Designing a nanobody against a bacterial DUF4440 domain-containing protein

The target is a bacterial DUF4440 domain-containing protein: MKELENYILSVNTCDEALIREVWSAQDICSMIFPKGEIEGLQAIIDSFYHGAMAQYEKRKLQQDAVKIQEFGDITIVRFYWTLYAIMRDSGEHIINKGRETQVYRSFPTGKKLIHVHYSRLP

The starting binder is a nanobody, numbered sequentially along its chain: QVQLQESGGGLVQAGGSLRLSCTTSGRTSSILMESWFRQAPGEEREFVGAIIGKRGRTYYADSVKGRFTISRDNAKNTFYLQMNSLKTEDTAVYYCAAWADVRRGGREMIEFYWGQGTQVTVSS

Predicted starting complex, target first:
């Protein structure tokens, strides 16, 4: 799914132009992750991309076992992920694994991300 | 909780320098990252730079790299934005922010706390 690949690239790069292309500009977007919950696209950019993801100097997010369900103009995407990263402060290499649910809304211009919920695996 | 207050904004000519300060109070030991953002009229808020962790690693947006420097004085609960070689494009309200571990409902959470902003105007 191209939209999921673009989301992954937005996490790997933290490129603001790509982030704003991935997420809906017309909906109240939201995100839930292990240590936080965020409402609103500007807050997601500031706190998730320039906060939580900024703790890493380098990031490589990989998807696995993707399942897609479509309900009219809503698409639900569920997948496993692996994050390979380097901690900015310490330089330590880390590998984190998790599961994720994403919700997309369809627009004439394509599907846009409106909600992400992810958790860590042991 | 963490409170932040910016100071040091003002009017400066292009090519000049200005130093912003952000004083933190409250549970300052919970702060993991100190950041600067800015917002020009009619534009989206823009990340400027951050200082992270005990080692104080810094990183900056490309638009300010080499011109702006972030530093921290933990004894004063204050961090700074030194702005050199200022351009008219740097005109904005500058916000300081802190990313902190907090406990909420018995859970450990991470929250962003924001200052109220200070105006920087760069005249040609």
């Amino acid at each position: 799914m191209k939209e999921l690949e673009n989301y992954i690239l937005s996490v790997n790069t933290c490129d603001e132009a790509l982030i704003r292309e991935v997420w809906s500009a017309q909906d109240i977007c939201s995100m839930i992750f292990p240590k936080g919950e965020i409402e609103g696209l500007q807050a997601i950019i500031d706190s998730f991309y320039h906060g939580a993801m900024a703790q890493y100097e380098k990031r490589k997010l990989q998807q696995d076992a993707v399942k897609i369900q479509e309900f009219g103009d809503i698409t639900i995407v569920r997948f496993y992920w692996t994050l390979y990263a380097i901690m900015r402060d310490s330089g330590e290499h880390i590998i984190n694994k998790g599961r994720e649910t994403q919700v997309y809304r369809s627009f004439p211009t394509g599907k846009k991300l409106i909600h992400v919920h992810y958790s860590r695996l042991p | 909780q963490v409170q932040l207050q910016e100071s040091g904004g003002g009017l400066v000519q292009a090519g000049g320098s200005l130093r912003l300060s952000c004083t933190t109070s409250g549970r300052t030991s919970s702060i993991l990252m100190e950041s600067w953002f800015r917002q020009a009229p009619g534009e989206e808020r823009e990340f400027v730079g951050a200082i992270i962790g005990k080692r104080g690693r810094t990183y900056y947006a490309d638009s300010v790299k080499g011109r702006f420097t972030i530093s921290r004085d933990n004894a004063k609960n204050t961090f700074y934005l030194q702005m050199n070689s200022l351009k008219t494009e740097d005109t904005a309200v500058y916000y300081c922010a802190a990313w902190a571990d907090v406990r909420r409902g018995g859970r450990e959470m991470i929250e962003f706390y924001w200052g109220q902003g200070t105006q920087v105007t760069v005249s040609s």

Every structure here is a computed model of the two proteins together, and every outcome is a prediction from those models, not a measurement.

The first mutant, Lys54→Asn/Tyr59→Asp in the binder's CDR2 loop, ranks far lower than the starting design. Binder Tyr59 originally rests against target Ala54 and Arg88, while binder Lys54 only grazes target Asp89. The mutant cannot be placed reliably on the target. Losing the broad aromatic ring is a plausible cause, though either substitution could be responsible. The starting design remains the template, the best design so far and the one on which the next mutant is built.

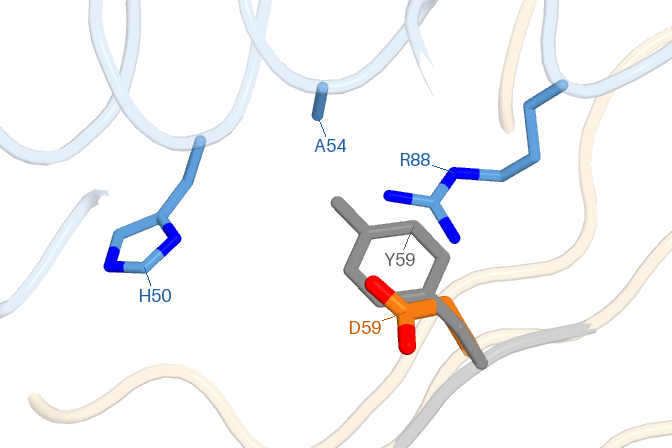
Tyr59→Asp laid onto the template's pose near target His50, Ala54 and Arg88, with the old side chain gray, the new one orange and target residues blue. These views use one predicted model apiece and draw its polar contacts as dashes; the text follows the consensus of the predictions, so the two can differ.

Asp101→Ala/Glu108→Val, in CDR3, brings a large predicted loss. In the template, binder Glu108 forms a salt bridge with target Lys35, and binder Asp101 lies just within reach of the same lysine. With both acids replaced by nonpolar groups, no convincing complex emerges, which suggests that this lysine needs a negative charge nearby.

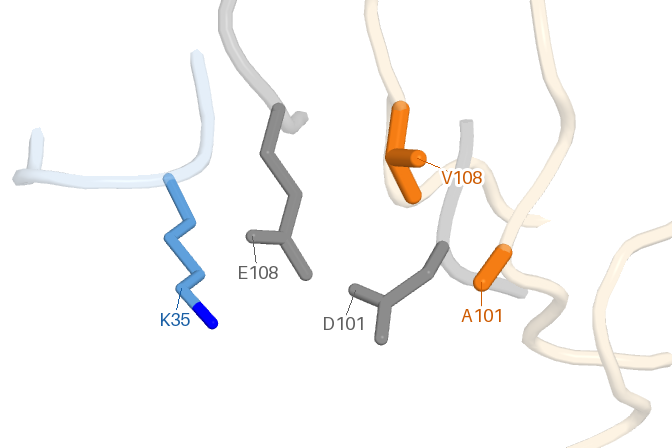
Glu108→Val and Asp101→Ala laid onto the template's pose beside target Lys35.

With Arg55→Lys/Asp101→Tyr, in CDR2 and CDR3, predicted binding is essentially unchanged. Binder Arg55 hydrogen-bonds to the backbone of target Asp89 and Ser90, whereas the lysine holds Asp89 through its own backbone. Binder Tyr101 finds no lasting partner, and binder Phe112 picks up target Asp46 and His50. These small changes may offset one another, and neither substitution is kept.

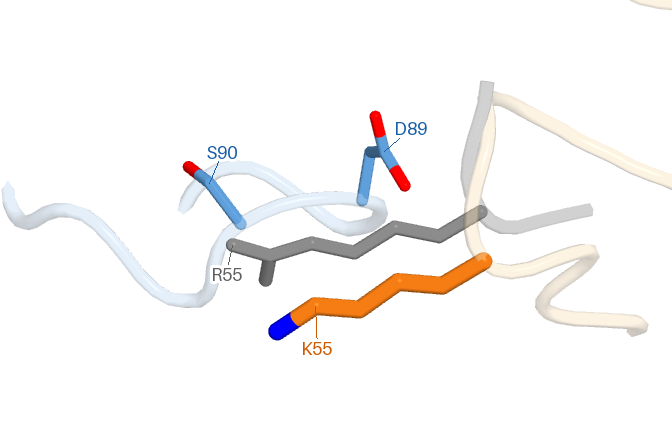
Arg55→Lys beside target Asp89 and Ser90.

Ile52→Arg, in CDR2, is predicted to impair binding severely. The binder's isoleucine lies against target Arg88, and the mutant has no dependable binding position. The likely difficulty is that a long, positively charged side chain now sits beside another one.

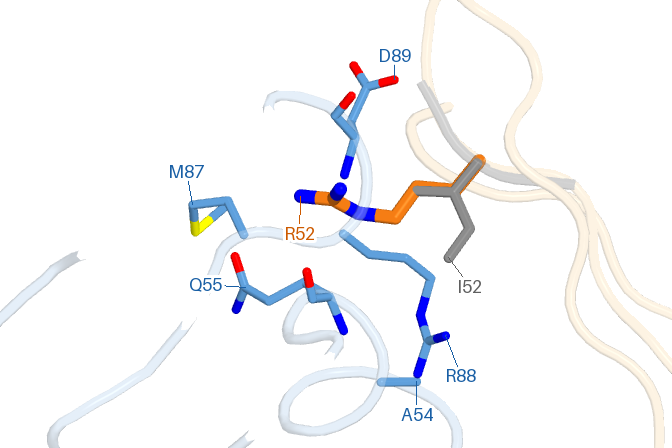
Ile52→Arg laid onto the template's pose among target Ala54, Gln55, Met87, Arg88 and Asp89.

Arg57→Trp, in the same loop, ranks far lower than the template. Binder Arg57 pairs with the charge of target Glu57, hydrogen-bonds to the backbone of target Arg88, and lies along Arg88 and Asp89. With tryptophan, the modeled complex becomes uncertain. A rigid, bulky ring probably cannot follow this polar target loop the way a slender, flexible arginine does.

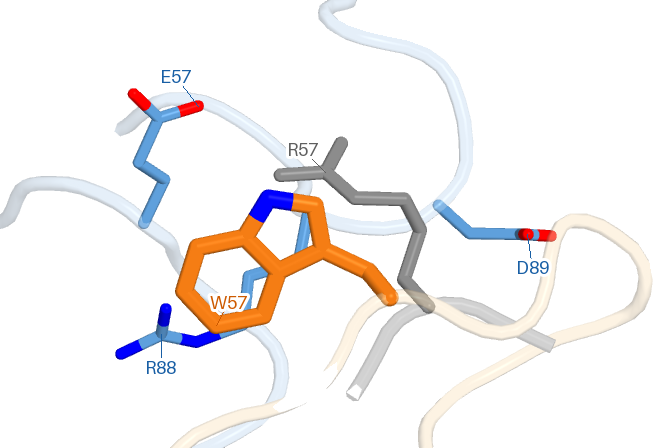
Arg57→Trp near target Glu57, Arg88 and Asp89.

Tyr59→Glu/Phe112→Ser, in CDR2 and CDR3, gives neither a predicted gain nor a loss. The binder gives up the contacts of Tyr59 with target Ala54 and Arg88, and of Phe112 with target Ser47. Its Glu59 has no stable partner, while its Ser112 hydrogen-bonds to target Gln62. The nanobody now sits differently on the target, so the tie says little about whether the original arrangement can spare those rings. The template stays as it is.

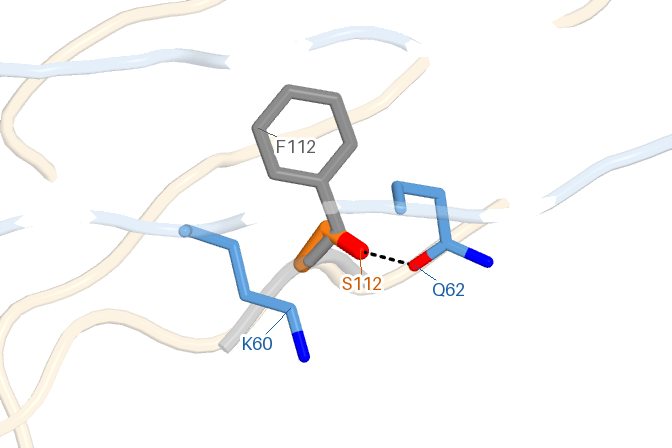
Phe112→Ser near target Lys60 and Gln62, with the old binder laid onto the new pose.

For Gly53→Tyr/Arg57→Asp, both in CDR2, the predicted loss is large, and no reliable placement is found. Binder Gly53 only brushes target Asp89, so a tyrosine there may crowd the loop. The new aspartate reverses the binder's charge near target Glu57 and Asp89, which could turn attraction into repulsion. The two effects cannot be separated.

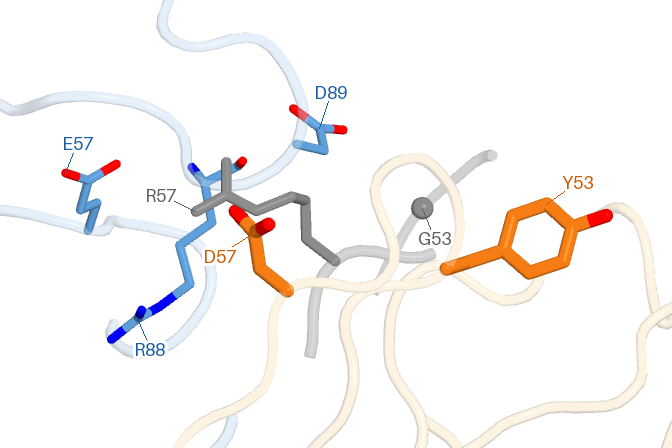
Arg57→Asp and Gly53→Tyr near target Glu57, Arg88 and Asp89.

Ile110→Asn, in CDR3, is predicted to improve binding, and this mutant becomes the template. The local contacts do not explain why: both residues lie against target Lys35 and share a backbone-to-backbone hydrogen bond with it. Elsewhere, binder Met109 gains target Glu37 and binder Phe112 gains target Asp46 and His50, while the binder's framework residue Phe37 loses Asp46. The polar asparagine may help indirectly, by letting CDR3 settle differently.

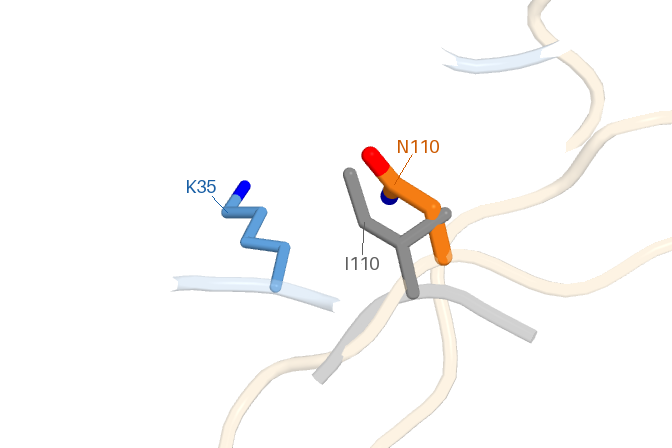
Ile110→Asn beside target Lys35.

Ile52→Ser/Met109→Thr ranks far below the new template. There, binder Ile52 touches target Gln55 and Arg88, and binder Met109 stretches across target Lys35, Gly36 and Glu37. Both replacements are smaller and more polar, and the mutant lacks a well-defined complex. It probably loses buried surface in CDR2, CDR3 or both.

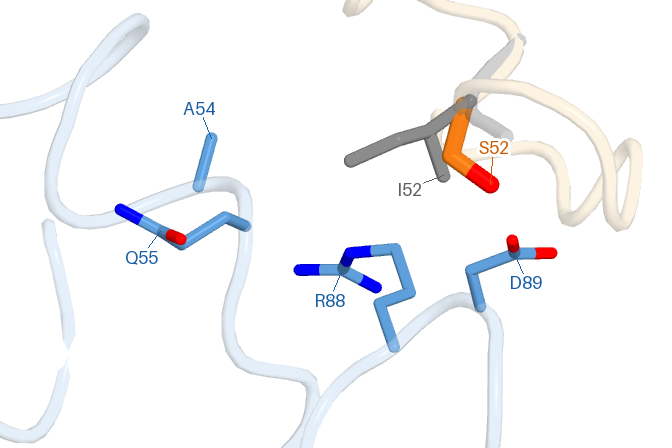
Ile52→Ser laid onto the template's pose near target Ala54, Gln55, Arg88 and Asp89.

Ile52→His ranks about level with the template and is not carried forward. Histidine keeps the contacts with target Gln55 and Arg88, while binder Phe37 regains target Asp46 and binder Met33 loses target Gly51. Set beside the arginine result, this suggests that position 52 accepts a mostly uncharged ring much more readily than a long cation.

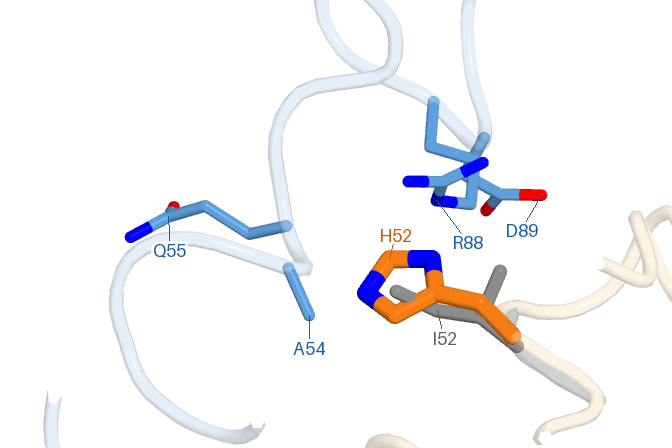
Ile52→His among target Ala54, Gln55, Arg88 and Asp89.

Met33→Ser/Met109→Ala/Phe112→Tyr, spanning CDR1 and CDR3, produces a steep predicted loss. In the template, binder Met33 covers target Gly51 and Ala54, binder Met109 covers target Lys35 through Glu37, and binder Phe112 sits on the target helix at Asp46, Ser47, His50 and Gly51. The mutant has no trustworthy placement. Shortening the methionines may leave gaps, and the tyrosine hydroxyl may fit poorly against the helix, but no single substitution can be blamed.

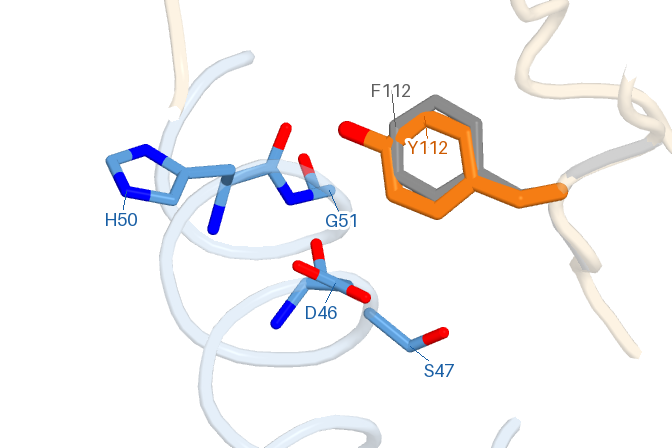
Phe112→Tyr laid onto the template's pose against target Asp46, Ser47, His50 and Gly51.

Gly56→Ala/Met109→Leu/Glu111→Gln, in CDR2 and CDR3, yields a predicted gain, and all three substitutions enter the template. Binder Leu109 keeps a sizable hydrophobic group against target Lys35 and Glu37, though it no longer touches Gly36. Binder Gly56 only skimmed target Asp89, and neither Ala56 nor Gln111 holds a steady contact. A new salt bridge joins binder Arg107 to target Glu37. Removing the binder's Glu111 charge might free that arginine, or leucine might reshape the loop, but the credit belongs to the three together.

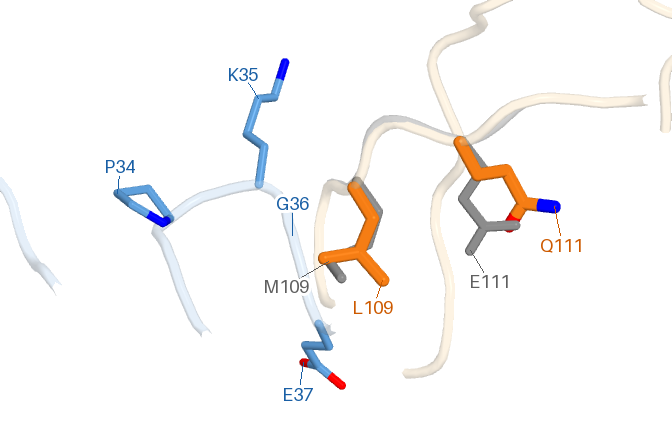
Met109→Leu and Glu111→Gln near target Pro34, Lys35, Gly36 and Glu37.

Trp99→Phe/Phe112→Arg, in CDR3, is predicted to impair binding sharply. Binder Trp99 lies over target Ser47, Gly51 and Ala52, on the same helix that binder Phe112 covers. Such small target residues leave a shallow surface well suited to flat rings. Shrinking one ring and exchanging the other for a charged chain presumably spoils that fit, and no credible complex remains.

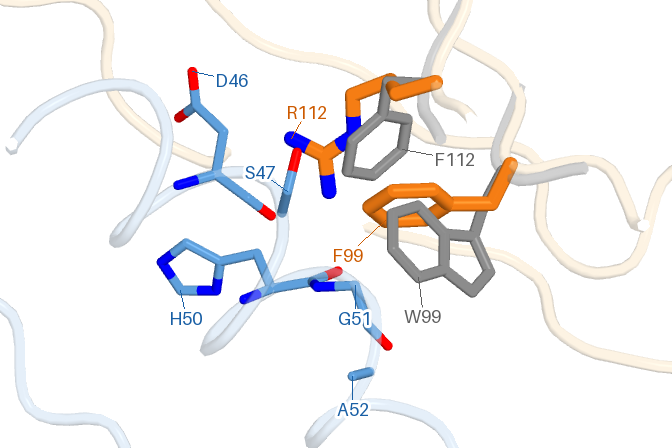
Phe112→Arg and Trp99→Phe laid onto the template's pose over target Asp46, Ser47, His50, Gly51 and Ala52.

Asp101→Ser/Asn110→Ile/Gln111→Glu, all in CDR3, ranks lower. In the current template, binder Asp101 forms a salt bridge with target Lys35, which serine cannot replace. The other two substitutions restore starting residues: Ile110 keeps the backbone bond to that lysine, and Glu111 has no steady target partner. Over in CDR2, binder Ile52 loses target Gln55, and binder Arg57 loses its polar links to target Glu57 and Arg88. Both the missing acid and the reversal of the earlier gain at position 110 could contribute.

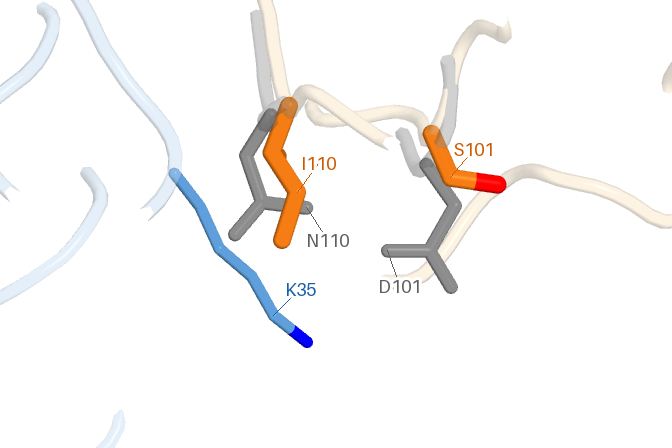
Asn110→Ile and Asp101→Ser beside target Lys35.

Arg107→Pro, in CDR3, comes out as a predicted loss. The salt bridge to target Glu37 disappears, and proline makes no lasting contact in its place. This supports a useful role for the charge pair, although proline also restricts the backbone and may distort the loop.

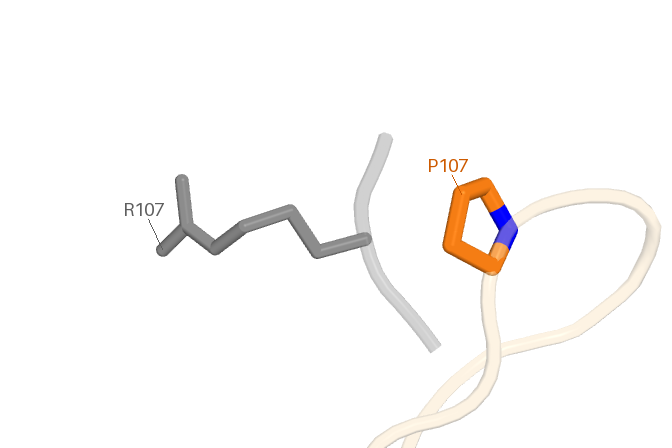
Arg107→Pro, with the old binder laid onto the new pose and no target residue close enough to draw.

Glu34→Met/Ile52→Phe, in CDR1 and CDR2, ranks higher, and both substitutions are kept. Binder Phe52 retains target Gln55 and Arg88 and extends to Asp89, while binder Arg55 gains a hydrogen bond to the Asp89 backbone. In exchange, binder Met33 loses target Gly51, and binder Arg57 loses its salt bridge to target Glu57 and its hydrogen bond to target Arg88, so those links appear dispensable here. An aromatic face is a good partner for arginine, which could favor Phe52. Binder residue 34 has no steady target contact before or after, but it may contribute from within the nanobody.

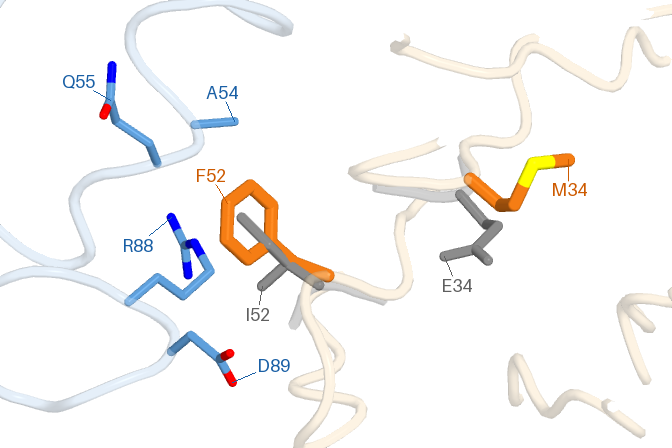
Ile52→Phe and Glu34→Met, shown with target Ala54, Gln55, Arg88 and Asp89.

That mutant is the best design overall. It carries Glu34→Met/Ile52→Phe/Gly56→Ala/Met109→Leu/Ile110→Asn/Glu111→Gln, ranks far higher than the starting nanobody and has a confidently modeled interface.

Its sequence is: QVQLQESGGGLVQAGGSLRLSCTTSGRTSSILMMSWFRQAPGEEREFVGAIFGKRARTYYADSVKGRFTISRDNAKNTFYLQMNSLKTEDTAVYYCAAWADVRRGGRELNQFYWGQGTQVTVSS

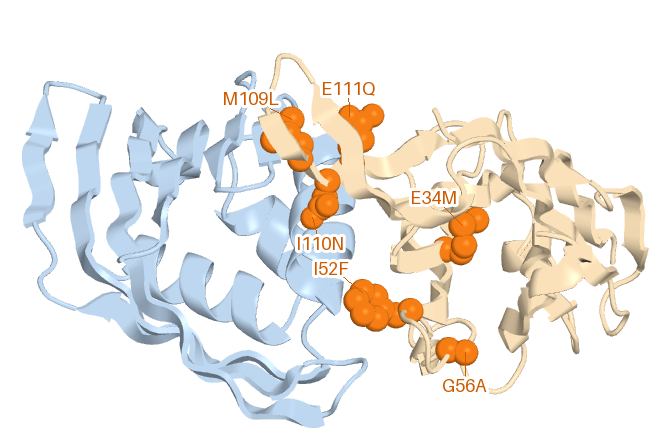
The whole final complex, with the target pale blue, the binder pale orange and the side chains that differ from the start as orange spheres.

Against this target, the predictions favor a binder that covers the helical stretch from target Asp46 to Ala54 with aromatic and hydrophobic side chains. Binder Trp99 and Phe112 do this alongside Met33 and the framework residues Phe37, Phe47 and Trp114. The framework also supplies salt bridges, from binder Glu44 to target Arg20 and from binder Arg45 to target Asp46.

Around target Lys35 and Glu37, the predictions favor complementary charges in CDR3: an acid for the lysine, Asp101 in the final design, and Arg107 for the glutamate. With these go a substantial hydrophobic residue such as leucine at binder position 109 and asparagine at 110. At the target loop from Arg88 to Ser90, they favor a fairly large, uncharged side chain at binder position 52, phenylalanine in the best design, with binder Arg57 and Tyr59 against the target arginine and binder Arg55 bonding to the loop's backbone.

The clearest things to avoid in the binder are arginine at 52, tryptophan at 57 and proline at 107, each a predicted loss on its own. Less certainly, because the substitutions come in groups, the predictions disfavor removing the acids near target Lys35, putting small side chains at binder position 109, and shrinking or charging the aromatic cover on the target helix.